# Designing a nanobody against a chemotaxis protein

Our target is a chemotaxis protein, or possibly one domain of it: MKLEGMILDDSDIIQETKTDRGTGQQIQIGKLNLITTNPTSTIEVKIGTDLWNGGEGGKILKQFIGKRMNFEVEYKAFSFGNDEGKHVSLTGFHLFALPESNK

Our starting nanobody, numbered sequentially like the target, is: QVQLVESGGGLVQAGGSLRLSCAASGRTSGIEASGWFRQAPGKEREFVAVVIVNFFNTDYAHSVKGRFTISRDNAKNTVYLQMNSLKPEDTAVYYCAVRVRLSSGGSERYWGQGTQVTVSS

Backbone model:
Amino acid sequence: MKLEGMILDDSDIIQETKTDRGTGQQIQIGKLNLITTNPTSTIEVKIGTDLWNGGEGGKILKQFIGKRMNFEVEYKAFSFGNDEGKHVSLTGFHLFALPESNK
Amino acid sequence: QVQLVESGGGLVQAGGSLRLSCAASGRTSGIEASGWFRQAPGKEREFVAVVIVNFFNTDYAHSVKGRFTISRDNAKNTVYLQMNSLKPEDTAVYYCAVRVRLSSGGSERYWGQGTQVTVSS
């Protein structure tokens, strides 16, 4: 789905480091805070390591600071079991694709 | 379109440990979550553990928390289940499962064939 909003500044594009406890592998993930209108609100959009891409996703998003635009997002609830419902607390908006840079 | 192969099952004494592995092949780029389920004879299949591929968040069934650890090697598309302090009630067939995102916008679950874990008293 498309979510119309704006990135206000650099502080709304946030990197986090996650570590797999069993393997010791580390990944970088992102969070994006969007200002929406009608109604005015702040919406957090989660960015998985695939789109964050070691920080390159954040650099792309910085090119769009201050621009009202449509962001490609998906509302997700990660459910893995039929009988116990949701088992992981990642419900919310997730970035589906990075905005395209102008050529 | 995803193939899953479990390994590492076997017979172990109570209090012992086993490590299960599940290697994924085929269309693996769409895997969003990997996890383990188990089924004891005469019982319904139950959730054991899950890890989210792009976030490393994990969750566990209450009965295994503190004893089992799920982990994942993203480069190998392999998920592990380290099972410690095993009890006879952990005896079951353990199934690897993945949730795969489709290009059509939905998702599908794929299952392995299962591996037997038997815990003797």

All the structures and binding effects here are inferred by computation, not observed in experiments.

## 1. Positions 54 and 55

We begin in the nanobody's CDR2 loop with Asn54→Gly + Phe55→Leu, which is expected to reduce affinity. In the parent, Asn54 hydrogen-bonds to the target's Asp50 and pairs backbones with its Thr49, while Phe55 rests against target residues including Ile29, Leu90 and His94. Shrinking both may loosen the loop's grip, but the variant cannot be placed reliably, so we keep the parent.

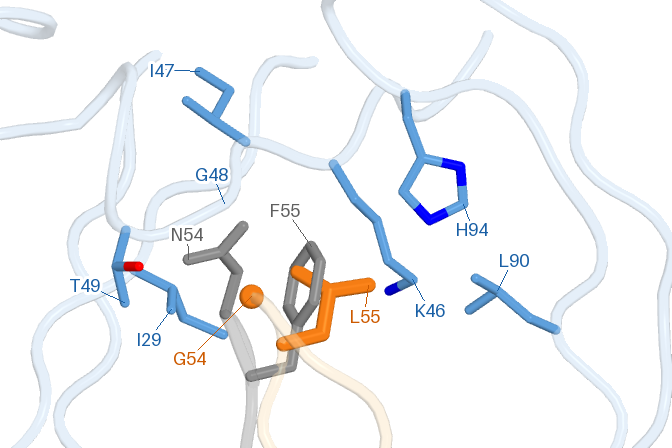
Phe55→Leu + Asn54→Gly near the target's Ile29, Thr49 and Leu90, with old side chains gray, new ones orange and target residues blue. The close-ups each come from a single predicted structure, whose polar contacts are dashed; the discussion ignores those that don't recur across predictions.

## 2. Positions 33, 34, 52 and 56

With Ala33→Ser + Ser34→Gly + Ile52→Ser + Phe56→Leu, predicted affinity falls sharply and the binding orientation becomes uncertain. The parent's Ala33 and Ile52 cover the target's Phe80 and Phe78, respectively. Serine probably suits these oily surfaces poorly, though we cannot single out one of four replacements.

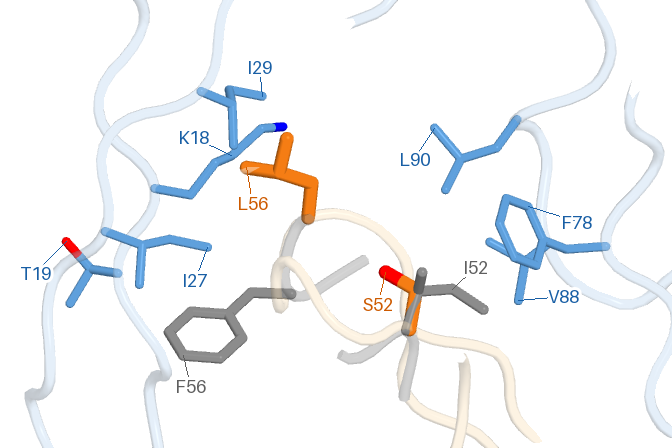
Phe56→Leu + Ile52→Ser, overlaid on the parent's pose, near the target's Ile27, Phe78 and Leu90.

## 3. Positions 32 and 56

Glu32→Ser + Phe56→Tyr is expected to reduce affinity greatly, and yields no dependable complex. Serine cannot make Glu32's salt bridge to the target's Lys76, and tyrosine adds a hydroxyl to a ring lying against the target's Lys18, Asp20, Gln25 and Ile27. Either could be costly.

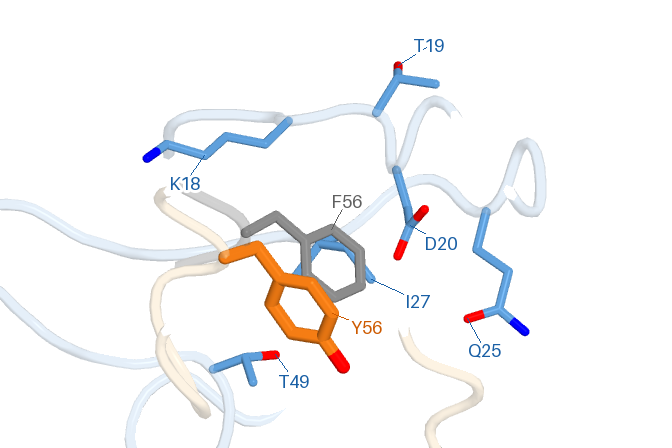
Phe56→Tyr beside the target's Lys18, Asp20, Gln25 and Ile27.

## 4. Positions 32 and 34

What about Glu32→Trp + Ser34→Ile in CDR1? We expect a large reduction in affinity, again without a trustworthy structure. The charge paired with the target's Lys76 is gone, and a branched side chain replaces a serine that only grazed the target's Phe80. Lost attraction and crowding are both plausible.

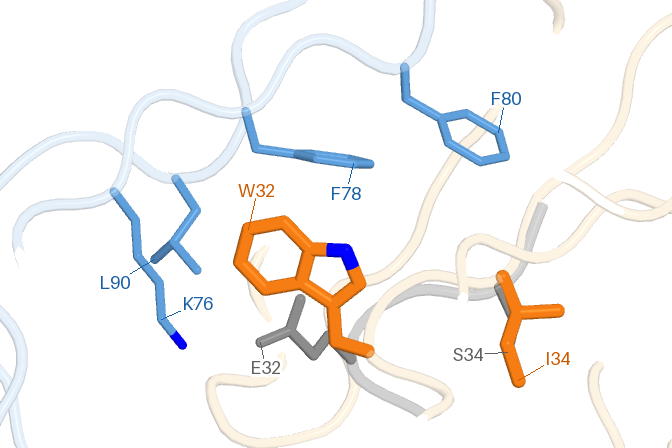
Glu32→Trp + Ser34→Ile near the target's Lys76, Phe78 and Phe80.

## 5. Positions 56 and 57

Phe56→Met + Asn57→Phe is expected to enhance affinity. Met56 keeps the target's Lys18, Asp20 and Ile27, and trades its Gln25 for Thr19. Phe57 meets the target's Leu90, as asparagine did, but with a nonpolar ring. Nearby, the nanobody's Asp59 gains a hydrogen bond to the target's His87, while a few CDR2 packing contacts lapse.

A flexible chain along the strand and a better match for leucine could both help. This becomes our parent.

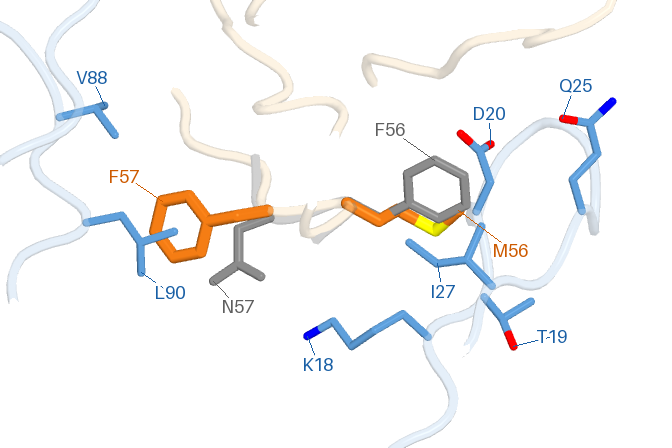
Phe56→Met + Asn57→Phe with the target's Lys18, Thr19, Ile27 and Leu90.

## 6. Positions 56 and 99

Next comes Met56→Gly + Arg99→Ala, for which expected affinity drops steeply and no clear placement emerges. Met56 lay along the target's Lys18 to Asp20. Arg99, in CDR3, leaned on the target's Phe80 and hydrogen-bonded to its Ser79 backbone. Stripping side chains from two patches at once may be too much.

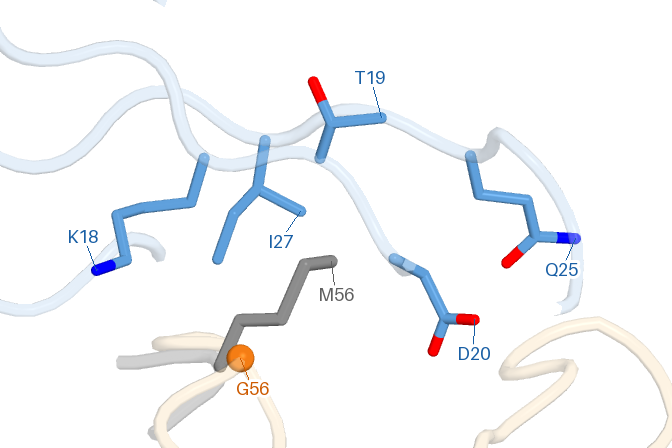
Met56→Gly, superimposed on the parent's pose, near the target's Lys18, Asp20 and Ile27.

## 7. Position 99

Arg99→Leu alone enhances predicted affinity. Leucine gives up the bond to the target's Ser79 but stays against its Phe80. The nanobody's Glu32, Ile52 and Phe55 also pick up packing on the target's Phe78, Leu90 and Ile29, respectively. Nonpolar bulk seems to matter more here than charge or that hydrogen bond. We carry Leu99 forward.

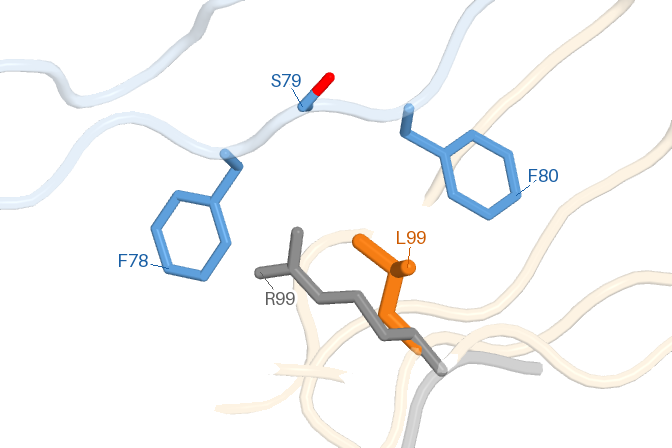
Arg99→Leu beside the target's Phe78, Ser79 and Phe80.

## 8. Position 54

Asn54→Gln adds just one methylene, yet is expected to reduce affinity substantially. The backbone pairing with the target's Thr49 survives, but the hydrogen bond and packing with its Asp50 disappear. The amide apparently needs asparagine's exact reach, so Asn54 stays.

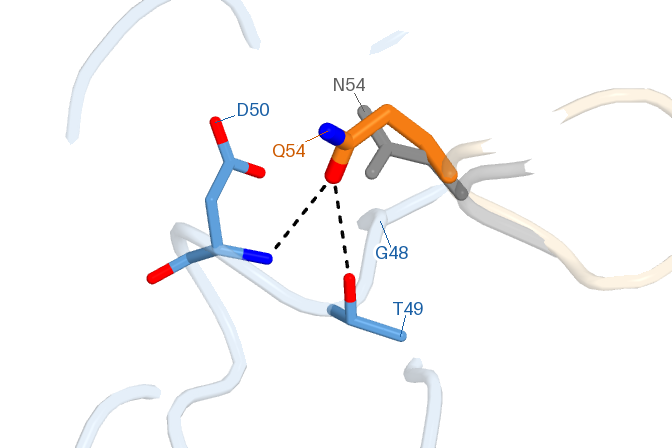
Asn54→Gln next to the target's Gly48, Thr49 and Asp50.

## 9. Positions 52 and 101

For Ile52→Thr + Arg101→Pro, the expected loss of affinity is large, and the complex is poorly defined. Threonine offers less nonpolar surface to the target's Phe78 and Leu90. Proline removes a salt bridge to the target's Glu74 and may distort CDR3. Any relief from Arg101's closeness to the target's positive Lys76 seems insufficient.

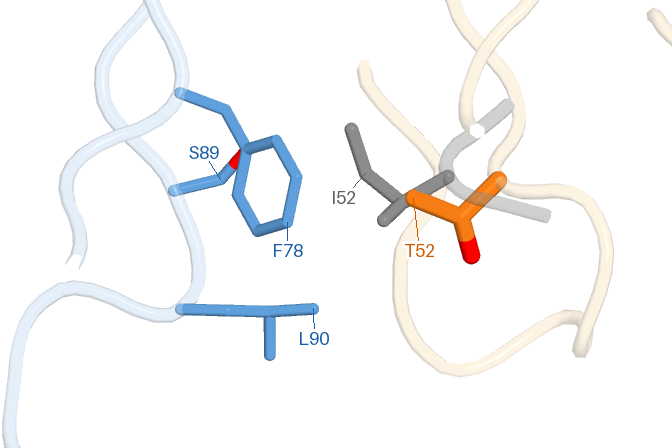
Ile52→Thr, overlaid on the parent's pose, near the target's Phe78, Ser89 and Leu90.

## 10. Positions 34 and 97

Ser34→Arg + Ala97→Gln is expected to reduce affinity. Arg34 hardly reaches the target's Phe80, just like serine. Gln97 keeps alanine's contact with that ring and adds a hydrogen bond to the target's Gly81 backbone, while the nanobody's Asp59 loses packing on the target's His87. These contacts do not readily explain the decline.

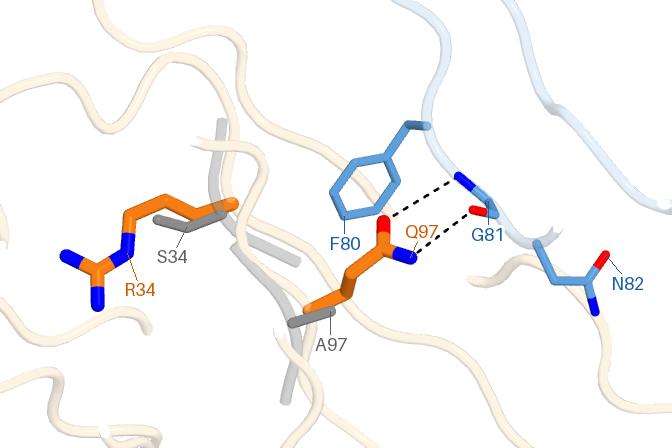
Ala97→Gln + Ser34→Arg near the target's Phe80, Gly81 and Asn82.

## 11. Positions 52, 54, 55 and 101

Ile52→Pro + Asn54→Ser + Phe55→Ser + Arg101→Lys gives far lower predicted affinity and no credible binding arrangement. Lysine retains the charge facing the target's Glu74, but CDR2 gives up two hydrophobic side chains and the amide that bonded to the target's Asp50. Those combined losses are a likely cause.

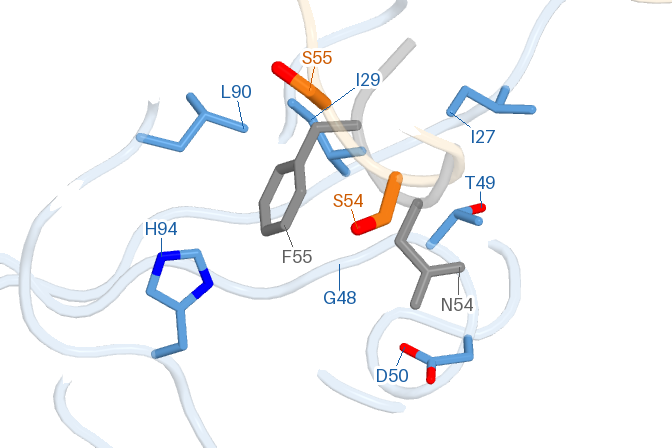
Phe55→Ser + Asn54→Ser, set onto the parent's pose, near the target's Ile29, Asp50 and His94.

## 12. Positions 56 and 109

With Met56→Gly + Arg109→Asp, expected affinity is essentially unchanged. Gly56 only brushes the target's Ile27. Asp109 keeps a hydrogen bond to the target's Gly81 backbone but loses arginine's bond to Ser79, while the nanobody's Leu99 spreads onto the target's Phe78 and Ser79.

So glycine at 56 can be tolerated, perhaps through compensation, and probably does not explain variant 6 by itself. The parent stays.

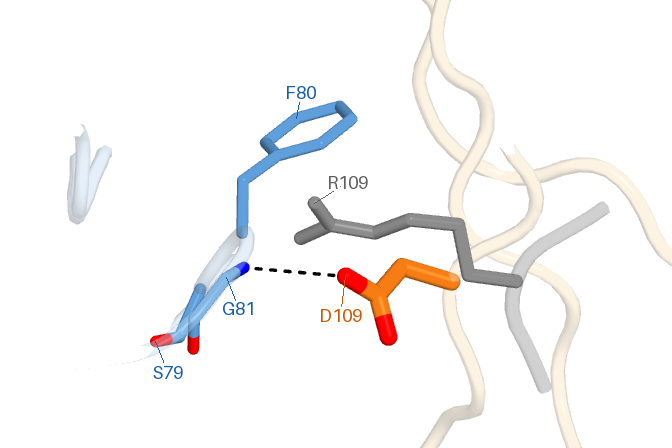
Arg109→Asp beside the target's Ser79, Phe80 and Gly81.

## 13. Positions 32, 52, 55 and 109

Glu32→Val + Ile52→Trp + Phe55→Met + Arg109→His is expected to reduce affinity severely, leaving the orientation unresolved. Valine forfeits the salt bridge to the target's Lys76, and tryptophan may be too large where isoleucine met the target's Phe78 and Leu90. The individual costs cannot be separated.

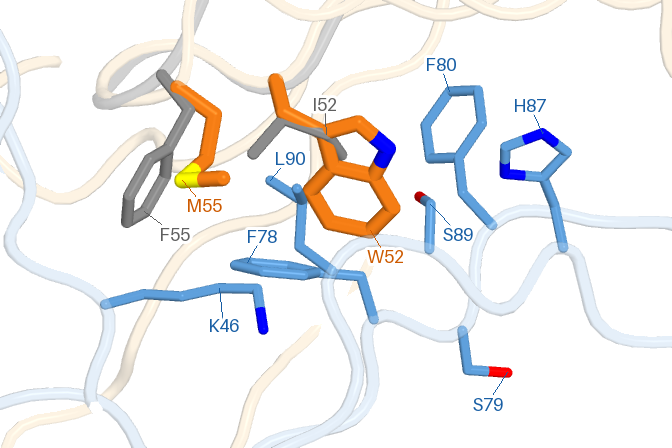
Phe55→Met + Ile52→Trp, superimposed on the parent's pose, near the target's Lys46, Phe78 and Leu90.

## 14. Position 57

Now take Phe57→Asp, which lowers predicted affinity. Aspartate forms salt bridges with the target's Lys18 and Lys46 and still touches its Leu90, but the ring's packing on Ser89 is lost. In this setting, the bridges may not repay the cost of shedding nonpolar surface and pulling a charge out of water.

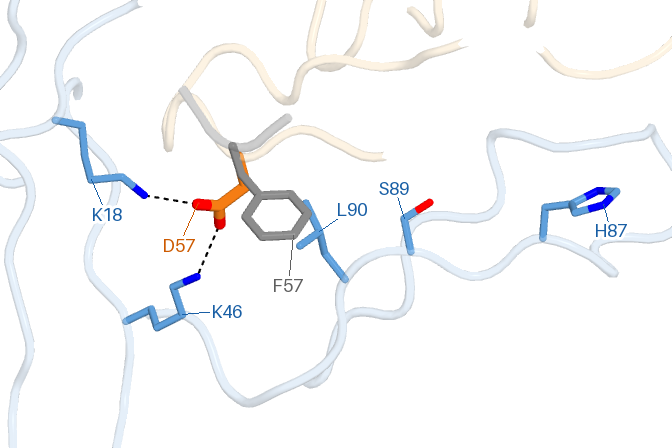
Phe57→Asp among the target's Lys18, Lys46, Ser89 and Leu90.

## 15. Positions 55, 57, 107 and 109

Phe55→Leu + Phe57→Asp + Ser107→Trp + Arg109→Asp is expected to enhance affinity. Ser107 had no lasting contact, whereas tryptophan lies against the target's Lys76 and Phe78 and hydrogen-bonds to its Ala77 backbone. Leu55 touches fewer residues than phenylalanine, but its backbone now bonds to the target's Lys18. Asp57 bridges the target's Lys18 and Lys46, and Asp109 holds its Gly81 backbone.

Trp107 is a tempting explanation, but no variant isolates it. Asp57 was unfavorable alone, so it either benefits from its new company or is outweighed. All four replacements enter the parent.

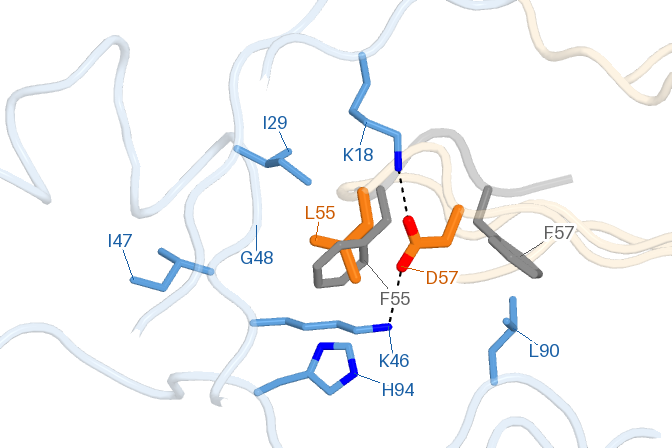
Phe55→Leu + Phe57→Asp near the target's Lys18, Ile29 and Lys46.

## 16. Positions 55 and 59

Leu55→Tyr + Asp59→Tyr brings a large reduction in expected affinity. Tyr55 actually gains contacts, including hydrogen bonds to the target's His94 and Gly48 backbone. Tyr59, however, abandons aspartate's bond to the target's Ser89 and packing on Leu90, and merely skims Val88. That loss may dominate, or the ring at 55 may fit under strain. We keep the parent.

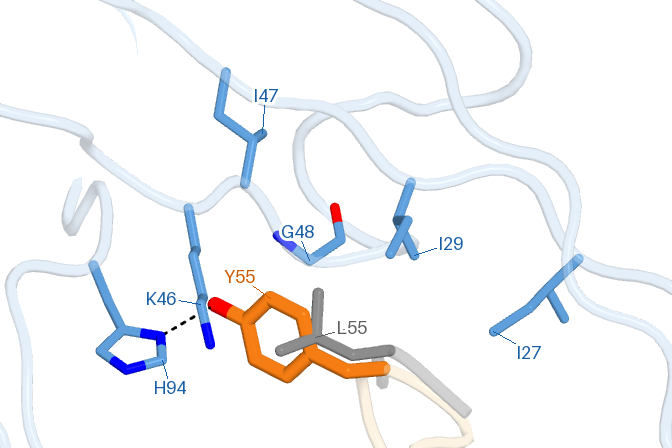
Leu55→Tyr among the target's Ile29, Lys46, Gly48 and His94.

## What the predictions favor

Our best design is variant 15, with a confidently modelled interface and much higher predicted affinity than the start. It carries Phe55→Leu + Phe56→Met + Asn57→Asp + Arg99→Leu + Ser107→Trp + Arg109→Asp.

Its sequence is: QVQLVESGGGLVQAGGSLRLSCAASGRTSGIEASGWFRQAPGKEREFVAVVIVNLMDTDYAHSVKGRFTISRDNAKNTVYLQMNSLKPEDTAVYYCAVLVRLSSGGWEDYWGQGTQVTVSS

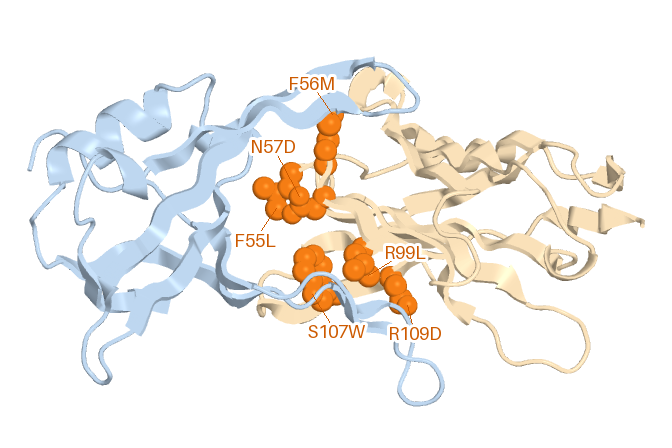
The final complex, with the target pale blue, the nanobody pale orange and side chains that differ from the start as orange spheres.

First, the predictions favor nonpolar cover for the target's Phe78 and Phe80. The nanobody supplies it through Ala33, Phe37, Val50, Ile52, Ala97, Leu99 and Trp107, with leucine at 99 the one gain demonstrated by a single replacement.

Second, they favor a closely fitted CDR2: asparagine at 54 for the target's Thr49 and Asp50, a hydrophobic side chain at 55 against its Ile29, and methionine at 56 along its Lys18 to Asp20, although 56 can be more forgiving. The best design also retains Asp59, bonded to the target's Ser89.

Third, they favor keeping the nanobody's Glu32 opposite the target's Lys76, and its Arg101 opposite Glu74, though neither was tested alone. Asp57 pairs with the target's Lys18 and Lys46, but is favored only in combination.

They argue against lengthening Asn54, and against combinations that replace Glu32 or Ile52 or put large polar side chains at 34 and 97. Above all, avoid judging a replacement by its new bonds alone, because several variants gain them and still lose predicted affinity.